Target, a VCBS repeat-containing protein from Phenylobacterium (possibly a single domain of it): MLAAIVLAGAVAHAPAPVRGDFDHDGKQDVAQIVPSRPGVYQLIIRRGARGRPISIIDTIKQGDLANLFITTEKPGRLQTWCGKGGDDGDGPCLRKSVRLHGDTLAFGTREASEAVVIWTGKKFEVVWISD

Starting nanobody, numbered sequentially along the chain: QVQLQESGGGLVQPGGSLRLSCAASGDPFLINPIGWYRQSPGKQRELVATITSGGDTAHVYSVKGRFTISRENAKNAWYLQMNSLKPEDTGVYYCHALYGLGRRSWGQGTQVTVSS

The predicted pose of the binder on its target:
Amino acid sequence: MLAAIVLAGAVAHAPAPVRGDFDHDGKQDVAQIVPSRPGVYQLIIRRGARGRPISIIDTIKQGDLANLFITTEKPGRLQTWCGKGGDDGDGPCLRKSVRLHGDTLAFGTREASEAVVIWTGKKFEVVWISD
Amino acid sequence: QVQLQESGGGLVQPGGSLRLSCAASGDPFLINPIGWYRQSPGKQRELVATITSGGDTAHVYSVKGRFTISRENAKNAWYLQMNSLKPEDTGVYYCHALYGLGRRSWGQGTQVTVSS
């Protein structure tokens, strides 16, 4: 495993790609961090089905890469940030929980923010669960 | 950093219409979602409508059918079309952006006054 660690260091300071069936079509998808503009990166999902466009999930400044995580979440129900009483504003919480039905991508910064990326049947939607 | 600038507020009679605009500038972050909020005198700021980067919208019940949030990707701008305005819609309207792993920005606000 030491040789693999050395090779992974050349992939920069970003988390490794994460595989899963994120759009629940039975094919493996890949979530990964790619460069966009100098000092700016994107979290993307490359869907396994042919001809699907790349989905851009979030943008990330270079300074955030060291604390960035990407992973998979298990199926179940999660409270959203506003469902836990978090405050994006003074308005009502429009979605208090979200149900995860299969492979679900999660991302955020360690010990700060976390979101899950759910497939709506048509597109990926980012739902924040902590801040 | 993303900076937001609202425009399009003003004085309008009940039953009238206004179109608010929110333009983003600064770092080229994906903004997801954009929200419109309003604050009436003596009240807390409240959510009015949101739109995701994928185009999904949500509106609070009190404005549903009267207000429509929309986006123009080429201009990095978002809009709130407000029809059938009522005196209770009076307030300062703010746009709010979520971006870059949970960062948030607010605009300075634009006054909407619905009065005879």
């Amino acid at each position: 495993m030491l040789a693999a660690i050395v090779l992974a260091g050349a992939v920069a300071h970003a988390p490794a790609p994460v595989r899963g069936d994120f759009d629940h079509d039975g094919k493996q998808d890949v979530a990964q961090i790619v460069p966009s503009r100098p000092g700016v990166y994107q979290l993307i999902i490359r869907r396994g089905a042919r001809g699907r466009p790349i989905s851009i999930i979030d943008t990330i400044k270079q300074g955030d890469l060291a604390n960035l995580f990407i992973t998979t979440e298990k199926p179940g129900r999660l409270q959203t940030w506003c469902g836990k009483g978090g405050d994006d504003g003074d308005g009502p919480c429009l979605r208090k929980s979200v149900r995860l039905h299969g492979d679900t991508l999660a991302f955020g910064t360690r010990e700060a923010s976390e979101a899950v990326v759910i497939w709506t049947g048509k597109k990926f939607e980012v739902v924040w669960i902590s801040d | 950093q993303v900076q937001l600038q609202e425009s399009g507020g003003g004085l309008v009679q009940p039953g009238g219409s206004l179109r608010l605009s929110c333009a983003a500038s600064g770092d080229p972050f994906l903004i997801n979602p954009i929200g419109w909020y309003r604050q009436s005198p003596g009240k807390q700021r409240e959510l009015v409508a949101t739109i995701t980067s994928g185009g999904d919208t949500a509106h609070v019940y009190s404005v549903k059918g009267r207000f429509t949030i929309s986006r123009e990707n080429a201009k990095n701008a978002w809009y709130l079309q407000m029809n059938s305005l009522k005196p209770e819609d009076t307030g300062v309207y703010y746009c709010h952006a979520l971006y870059g792993l949970g960062r948030r920005s607010w605009g300075q606000g634009t006054q909407v006054t619905v009065s005879s």

Every structure and outcome here comes from computation, and none from an experimental measurement.

## Design 1

The edits p.Leu101Met + p.Arg104Asn both fall in the binder's CDR3. Leu101 packs against target Ile60, Asp64, Leu68, Phe107 and Thr109, while Arg104 forms salt bridges with target Asp88 and Asp131.

Computed binding goes down, and the starting nanobody remains the running best. The complex cannot be modelled reliably, so the new contacts are unknown. Losing a positive charge beside the aspartates could matter, as could reshaping the side chain in a largely hydrophobic patch.

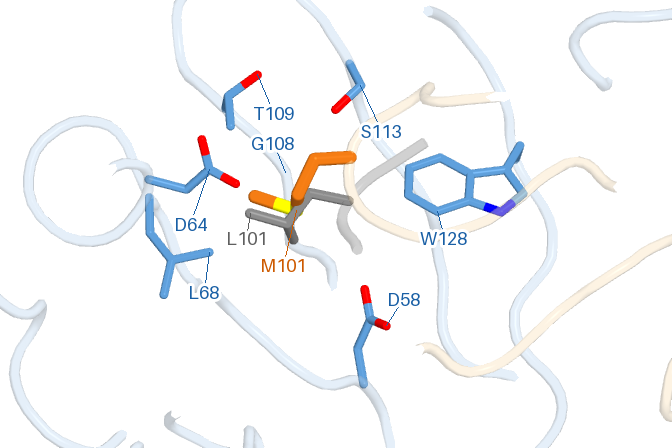
The p.Leu101Met site near target Asp64, Leu68 and Thr109, with the old side chain in gray, the new one in orange and target residues in blue. These views use one predicted model apiece and draw its polar contacts as dashes; the description keeps to bonds found in a majority of the models.

## Design 2

This design carries p.Gly54Asp + p.Asp56Tyr + p.Leu98Glu. In CDR2, the Gly54 backbone hydrogen-bonds to target Lys123, and Asp56 pairs with that lysine while lying near the like-charged target Glu125. In CDR3, Leu98 rests on target Trp128.

Computed binding is essentially unchanged, and the edits are not kept. None of the new residues holds a lasting contact, which suggests that the original contacts contribute little at this stage.

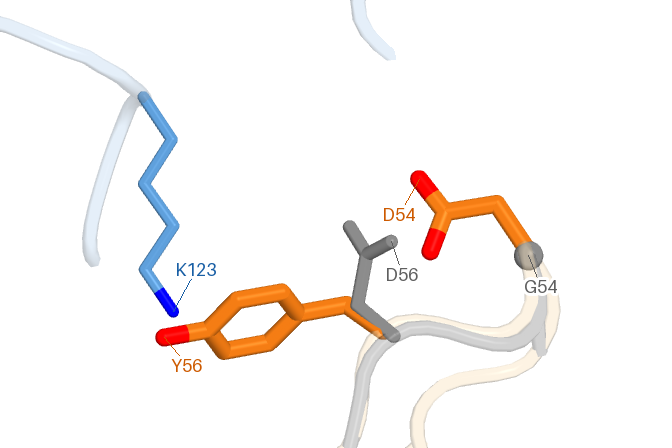
The edits p.Asp56Tyr + p.Gly54Asp beside target Lys123, with the old binder superimposed on the new pose.

## Design 3

Next comes p.Phe29Tyr + p.Gly102Asn + p.Arg104Gln. Phe29 in CDR1 lies against target Thr59 and Lys61, Gly102 only grazes target Trp128, and Arg104 pairs with target Asp88 and Asp131.

The design is predicted to bind worse and is dropped. Its placement on the target is uncertain. Removing Arg104's charge is again a possible cause, but the added hydroxyl at 29 or the loss of a flexible glycine could also contribute.

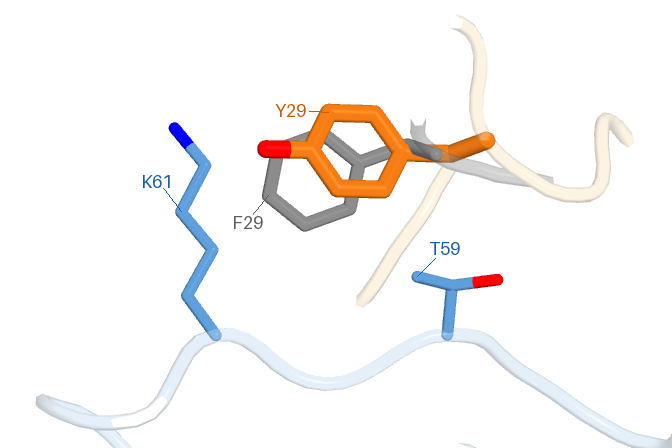
The edit p.Phe29Tyr next to target Thr59 and Lys61.

## Design 4

In p.Pro28Leu + p.Leu30Trp + p.Arg104Thr, CDR1 changes along with the same CDR3 arginine. Pro28 touches target Arg37. Leu30 packs on target Ile56 and hydrogen-bonds through its backbone to target Thr59.

Computed binding drops, leaving the running best as it was. No dependable binding geometry emerges. Tryptophan may crowd the target strand, though the missing Arg104 salt bridges offer an explanation shared with designs 1 and 3.

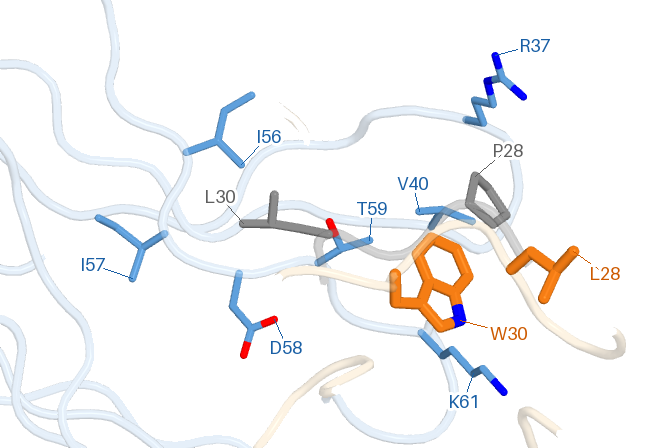
The edits p.Leu30Trp + p.Pro28Leu near target Arg37, Ile56 and Thr59.

## Design 5

The lone edit is p.Pro28Asp. The CDR1 proline sits against target Arg37 but has no charge to pair with it.

This nanobody is predicted to bind better and becomes the running best. Asp28 keeps the packing and adds a salt bridge to the arginine, the likely source of the gain. Elsewhere, binder Ser53 gains a hydrogen bond to the backbone of target Val126, and binder Thr50 meets target Leu94.

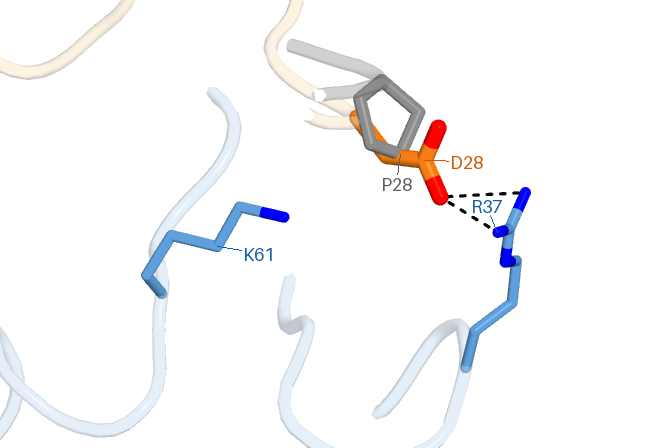
The edit p.Pro28Asp with target Arg37 and Lys61.

## Design 6

The pair p.Phe29Gln + p.Leu101Ile alters hydrophobic residues in CDR1 and CDR3. Phe29 covers target Thr59 and Lys61, and Leu101 occupies the patch around target Ile60, Leu68 and Phe107.

Computed binding falls sharply, so design 5 stays. The model cannot settle on a pose. Glutamine lacks phenylalanine's flat nonpolar face, and isoleucine branches closer to the backbone than leucine, so either could spoil the fit.

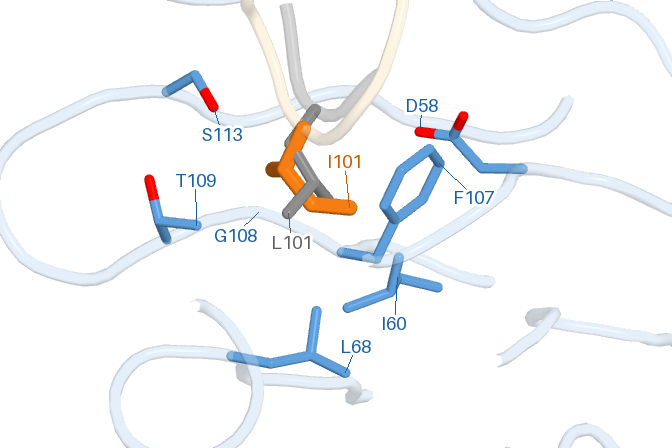
The edit p.Leu101Ile among target Ile60, Leu68, Phe107 and Thr109.

## Design 7

Here the edits are p.Asn32His + p.Leu98Arg. Asn32 in CDR1 has no persistent partner, while Leu98 packs on target Trp128.

Computed binding goes up, and both edits enter the running best. His32 hydrogen-bonds to target Asp58 and the Ile57 backbone, and packs on target Val126. Arg98 still lies on the tryptophan and adds salt bridges to target Asp88 and Asp131. Either could explain the gain: histidine links separate target strands, and arginine complements an acidic area.

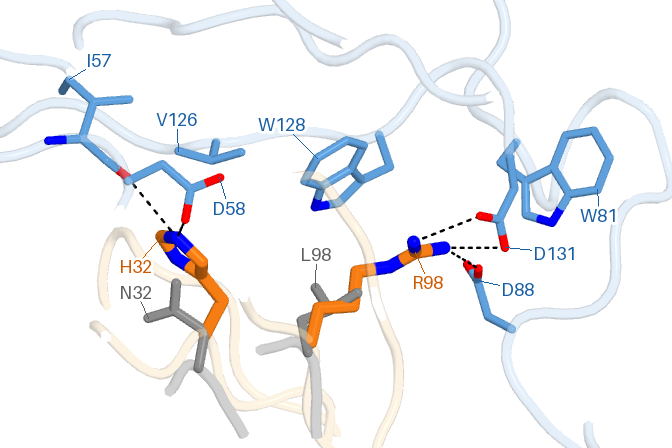
The edits p.Leu98Arg + p.Asn32His with target Ile57, Asp58, Asp88, Val126, Trp128 and Asp131.

## Design 8

This design combines p.Thr52Ser + p.Gly54Asp + p.Arg98Leu. Thr52 in CDR2 packs on and hydrogen-bonds to target Glu125, which Gly54 only brushes. Arg98 contacts target Asp88, Trp128 and Asp131.

It is predicted to bind much worse, and design 7 is retained. Ser52 loses hold of the glutamate, while Asp54 and Leu98 make only glancing contact with target Lys123 and Trp128, respectively. Weaker anchoring of CDR2 and the lost salt bridges are both plausible causes.

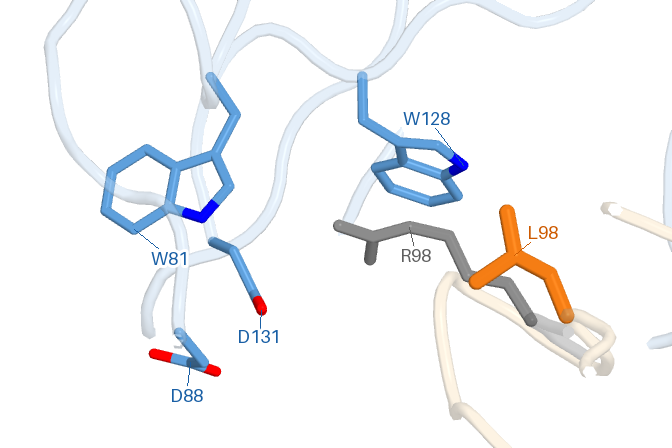
The edit p.Arg98Leu near target Asp88, Trp128 and Asp131.

## Design 9

The edits are p.Leu30Ile + p.Thr52Tyr + p.Asp56Thr. Leu30 packs on target Ile56 and Ile57, with a backbone hydrogen bond to target Thr59. Thr52 contacts target Glu125, and Asp56 puts a negative charge close to it.

The result is predicted to bind better and takes over as the running best. Ile30 packs on target Ile56 and Asp58, and Tyr52 spans target Arg95 and Glu125. Thr56 hydrogen-bonds to that glutamate through both side chain and backbone, joined by the backbone of binder Gly54. Replacing repulsion with hydrogen bonds probably helps, although no edit is tested alone.

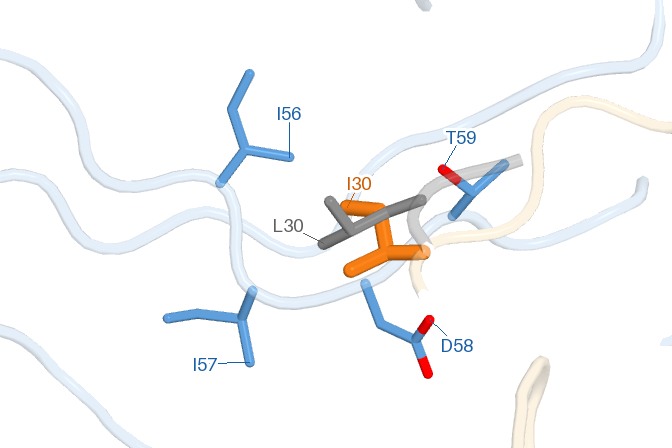
The edit p.Leu30Ile against target Ile56, Ile57, Asp58 and Thr59.

## Design 10

Both edits in p.Ser53Lys + p.Thr56Val lie in CDR2. Ser53 hydrogen-bonds to the backbone of target Val126, and Thr56 to target Glu125.

Computed binding goes down steeply, and neither edit is carried forward. The pose is too uncertain to read contacts from. Valine resembles threonine in shape but has no hydroxyl, and lysine is far longer than serine, so the loss may reflect a need for small hydrogen-bonding side chains here.

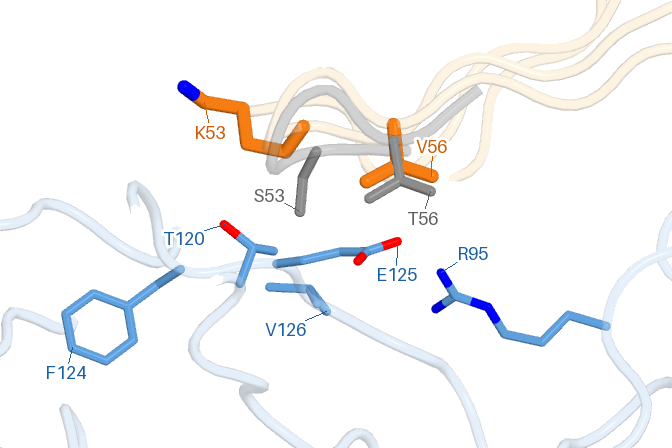
The edits p.Thr56Val + p.Ser53Lys beside target Glu125 and Val126.

## Design 11

Now p.Arg98Leu is made on its own. Arg98 packs on target Trp128 and forms salt bridges with target Asp88 and Asp131.

Computed binding holds about level, and design 9 remains the running best, with its arginine. Leu98 keeps the tryptophan contact without the salt bridges, so these appear dispensable here. That points toward His32 for the gain in design 7 and the CDR2 edits for the loss in design 8, though the surrounding sequence has since changed.

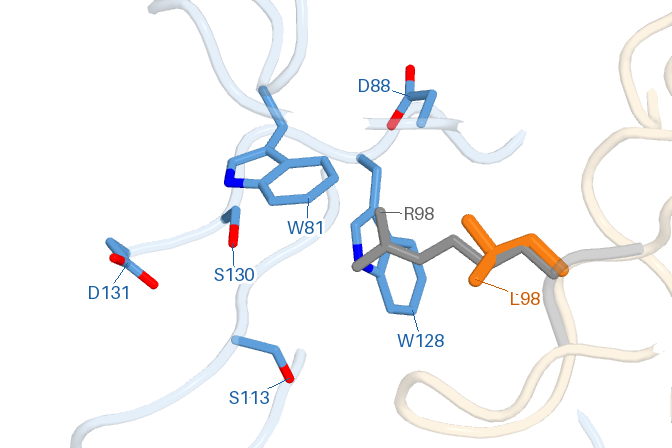
The edit p.Arg98Leu with target Trp81, Asp88, Trp128 and Asp131.

## Design 12

The combination p.Tyr52Asn + p.Arg103Trp changes CDR2 and CDR3. Tyr52 lies across target Arg95 and Glu125, and Arg103 forms a salt bridge with target Asp64.

This variant is predicted to bind far worse and is set aside. Asn52 hydrogen-bonds to the glutamate but no longer packs on target Arg95, and Trp103 hardly reaches the aspartate. The smaller surface at 52, the missing charge at 103, or both may be responsible.

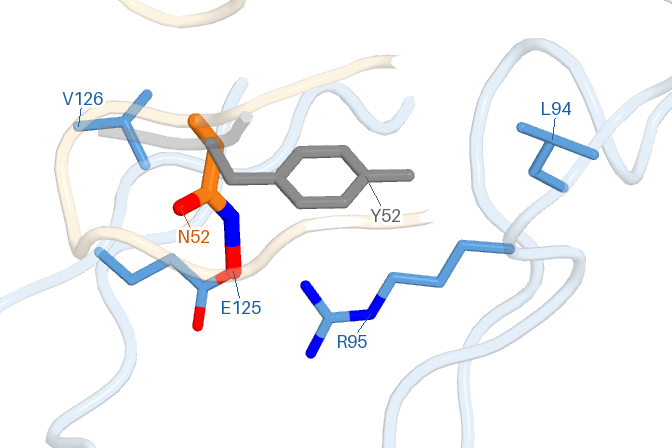
The edit p.Tyr52Asn near target Arg95 and Glu125.

## Design 13

With p.Gly54Met + p.Arg104Asn, the edits again span CDR2 and CDR3. The Gly54 backbone hydrogen-bonds to target Glu125. Arg104 pairs with target Asp88 and Asp131 and bonds to the backbone of target Asp87.

A large fall in computed binding leaves design 9 in place. No reliable arrangement of the chains is found. Methionine may disturb the CDR2 turn, and asparagine cannot reproduce arginine's reach or charge.

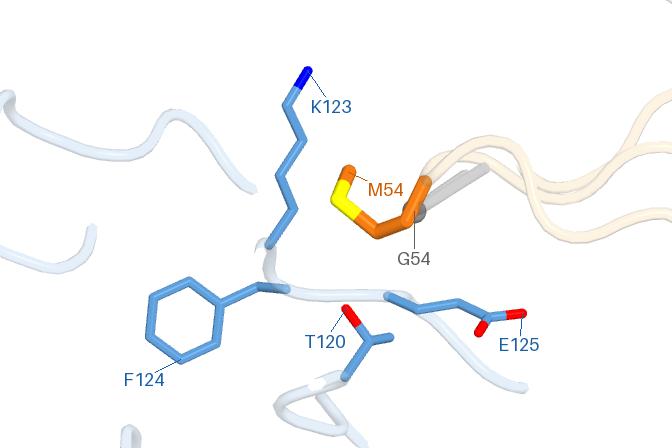
The edit p.Gly54Met beside target Lys123 and Glu125.

## Design 14

This design makes p.Ala58Thr + p.Arg103Lys. Ala58 in CDR2 touches target Leu94, and Arg103 pairs with target Asp64.

Computed binding rises, making this the running best. Thr58 still packs on the leucine and Lys103 preserves the salt bridge. Binder Val60 also reaches target Leu94, and binder Thr56 now packs on target Arg95. Closer packing along this target loop may help, but the contacts do not clearly explain the gain.

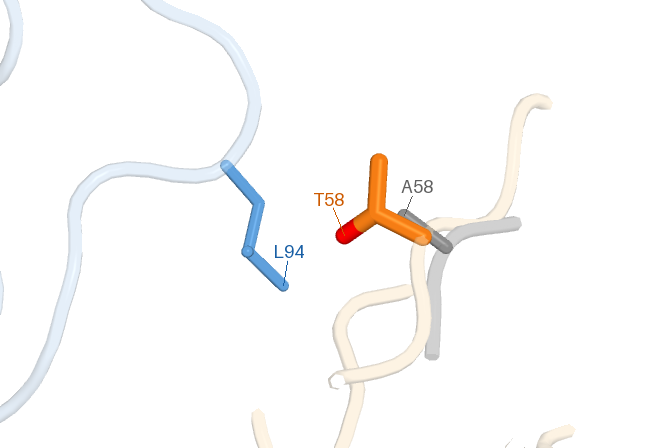
The edit p.Ala58Thr against target Leu94.

## Design 15

The next pair is p.Phe29Asp + p.Gly54Gln. Phe29 packs on target Lys61, and the Gly54 backbone bonds to target Glu125.

The nanobody is predicted to bind much worse, so design 14 stands. Asp29 only skims target Thr59 and forms no salt bridge with the lysine. Gln54 packs on target Lys123, while binder positions 54 and 55 lose their backbone bonds to the glutamate. Lost aromatic packing and a shifted CDR2 turn could each contribute.

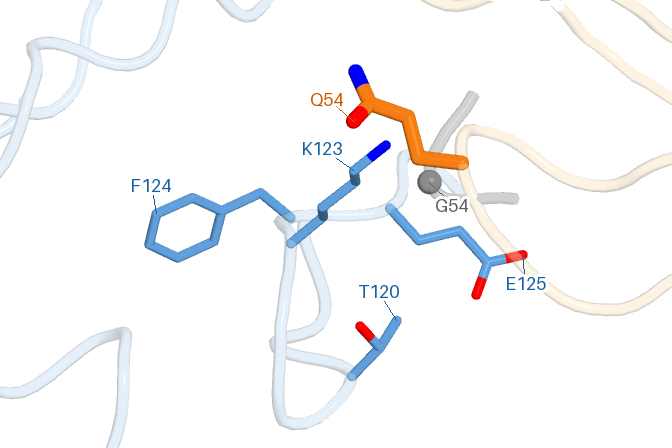
The edit p.Gly54Gln near target Lys123 and Glu125.

## Design 16

The edits p.Asp28Tyr + p.Leu101Tyr introduce aromatic rings in CDR1 and CDR3. Asp28 pairs with target Arg37 and bonds through its backbone to target Thr59. Leu101 packs on target Ile60, Asp64, Leu68, Phe107 and Thr109.

Computed binding declines, and the edits are discarded. Tyr28 makes only marginal contact. Tyr101 touches target Phe107, Thr109 and Trp128 but leaves Ile60 and Leu68, and binder Lys103 loses its salt bridge to target Asp64. The ring seems to fit this patch less well, and giving up Asp28's charge probably costs something too.

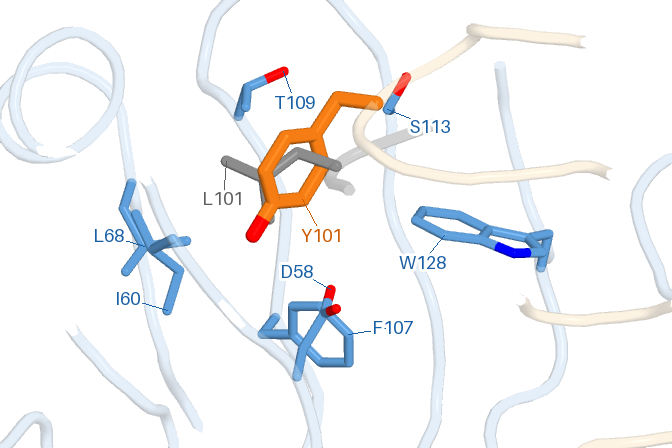
The edit p.Leu101Tyr with target Ile60, Leu68, Phe107, Thr109 and Trp128.

## Design 17

This design carries p.Tyr52His + p.Thr56Arg + p.His96Arg. Tyr52 and Thr56 both contact target Arg95 and Glu125, while His96 in CDR3 sits at the fringe of target Asp88.

It is predicted to bind far worse, and the running best is unchanged. His52 hydrogen-bonds to target Glu125, Arg56 forms a salt bridge with it, and Arg96 pairs with target Asp88. However, Arg56 also approaches the like-charged target Arg95, and binder Gly54 and Gly55 lose their backbone bonds to the glutamate. The new salt bridges apparently cannot make up for the disturbed CDR2 fit.

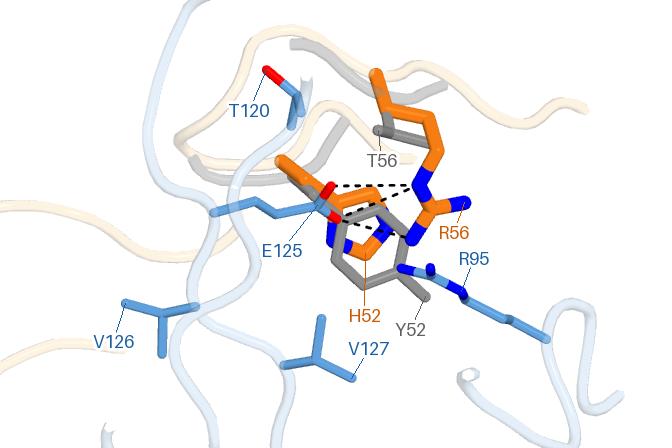
The edits p.Thr56Arg + p.Tyr52His near target Arg95 and Glu125.

## Design 18

In p.Phe29Leu + p.Gly54Ser, the residues replaced are Phe29, which rests on target Lys61, and Gly54, whose backbone bonds to target Glu125.

Computed binding goes down heavily, and the edits are not kept. Leu29 finds no stable partner. Ser54 hydrogen-bonds to the glutamate, but binder Gly55 loses its backbone bond there, and binder His32 loses its bond to target Asp58. Leucine may be a poor stand-in for the ring, or even serine may alter the turn.

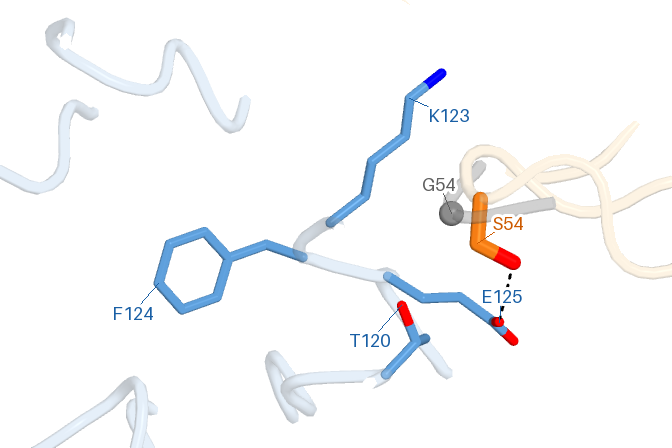
The edit p.Gly54Ser next to target Lys123 and Glu125.

## What the predictions favor

Design 14 is the overall best, with a confidently modelled interface and much better predicted binding than the start. It carries p.Pro28Asp + p.Leu30Ile + p.Asn32His + p.Thr52Tyr + p.Asp56Thr + p.Ala58Thr + p.Leu98Arg + p.Arg103Lys.

Final sequence: QVQLQESGGGLVQPGGSLRLSCAASGDDFIIHPIGWYRQSPGKQRELVATIYSGGTTTHVYSVKGRFTISRENAKNAWYLQMNSLKPEDTGVYYCHARYGLGKRSWGQGTQVTVSS

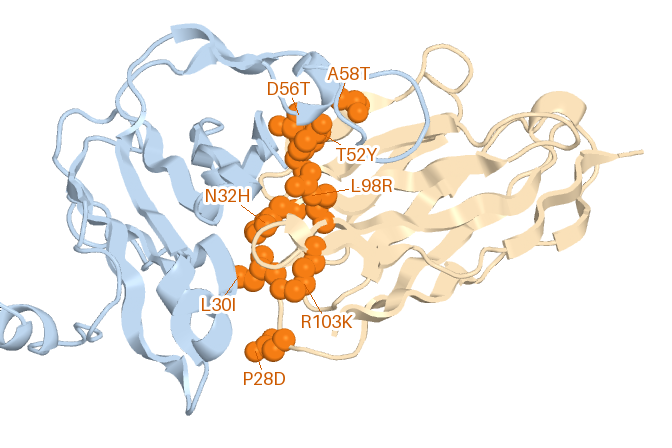
The whole final complex, with the target in pale blue, the binder in pale orange and side chains that differ from the start as orange spheres.

In CDR1, the predictions favor an acidic residue at 28 facing target Arg37, the only gain traced to a single edit. They also favor phenylalanine at 29 against target Lys61, an aliphatic side chain at 30 on target Ile56, and histidine at 32 between target Asp58 and Val126.

CDR2 does best with small residues around target Glu125 and Val126: Ser53, Gly54, Gly55 and Thr56. Beside them, Tyr52 covers target Arg95 and Thr58 meets target Leu94.

In CDR3, leucine at 101 suits the patch around target Ile60, Leu68 and Phe107. Positive charges are favored at 103, for target Asp64, and at 104, for target Asp88 and Asp131. Position 98 accepts either leucine or arginine over target Trp128.

The predictions argue against neutralizing Arg104, replacing Phe29 or Leu101, putting a charge at 56, or adding a side chain at 54 once its backbone engages target Glu125. These cautions all come from combined edits, so each position's individual share remains uncertain.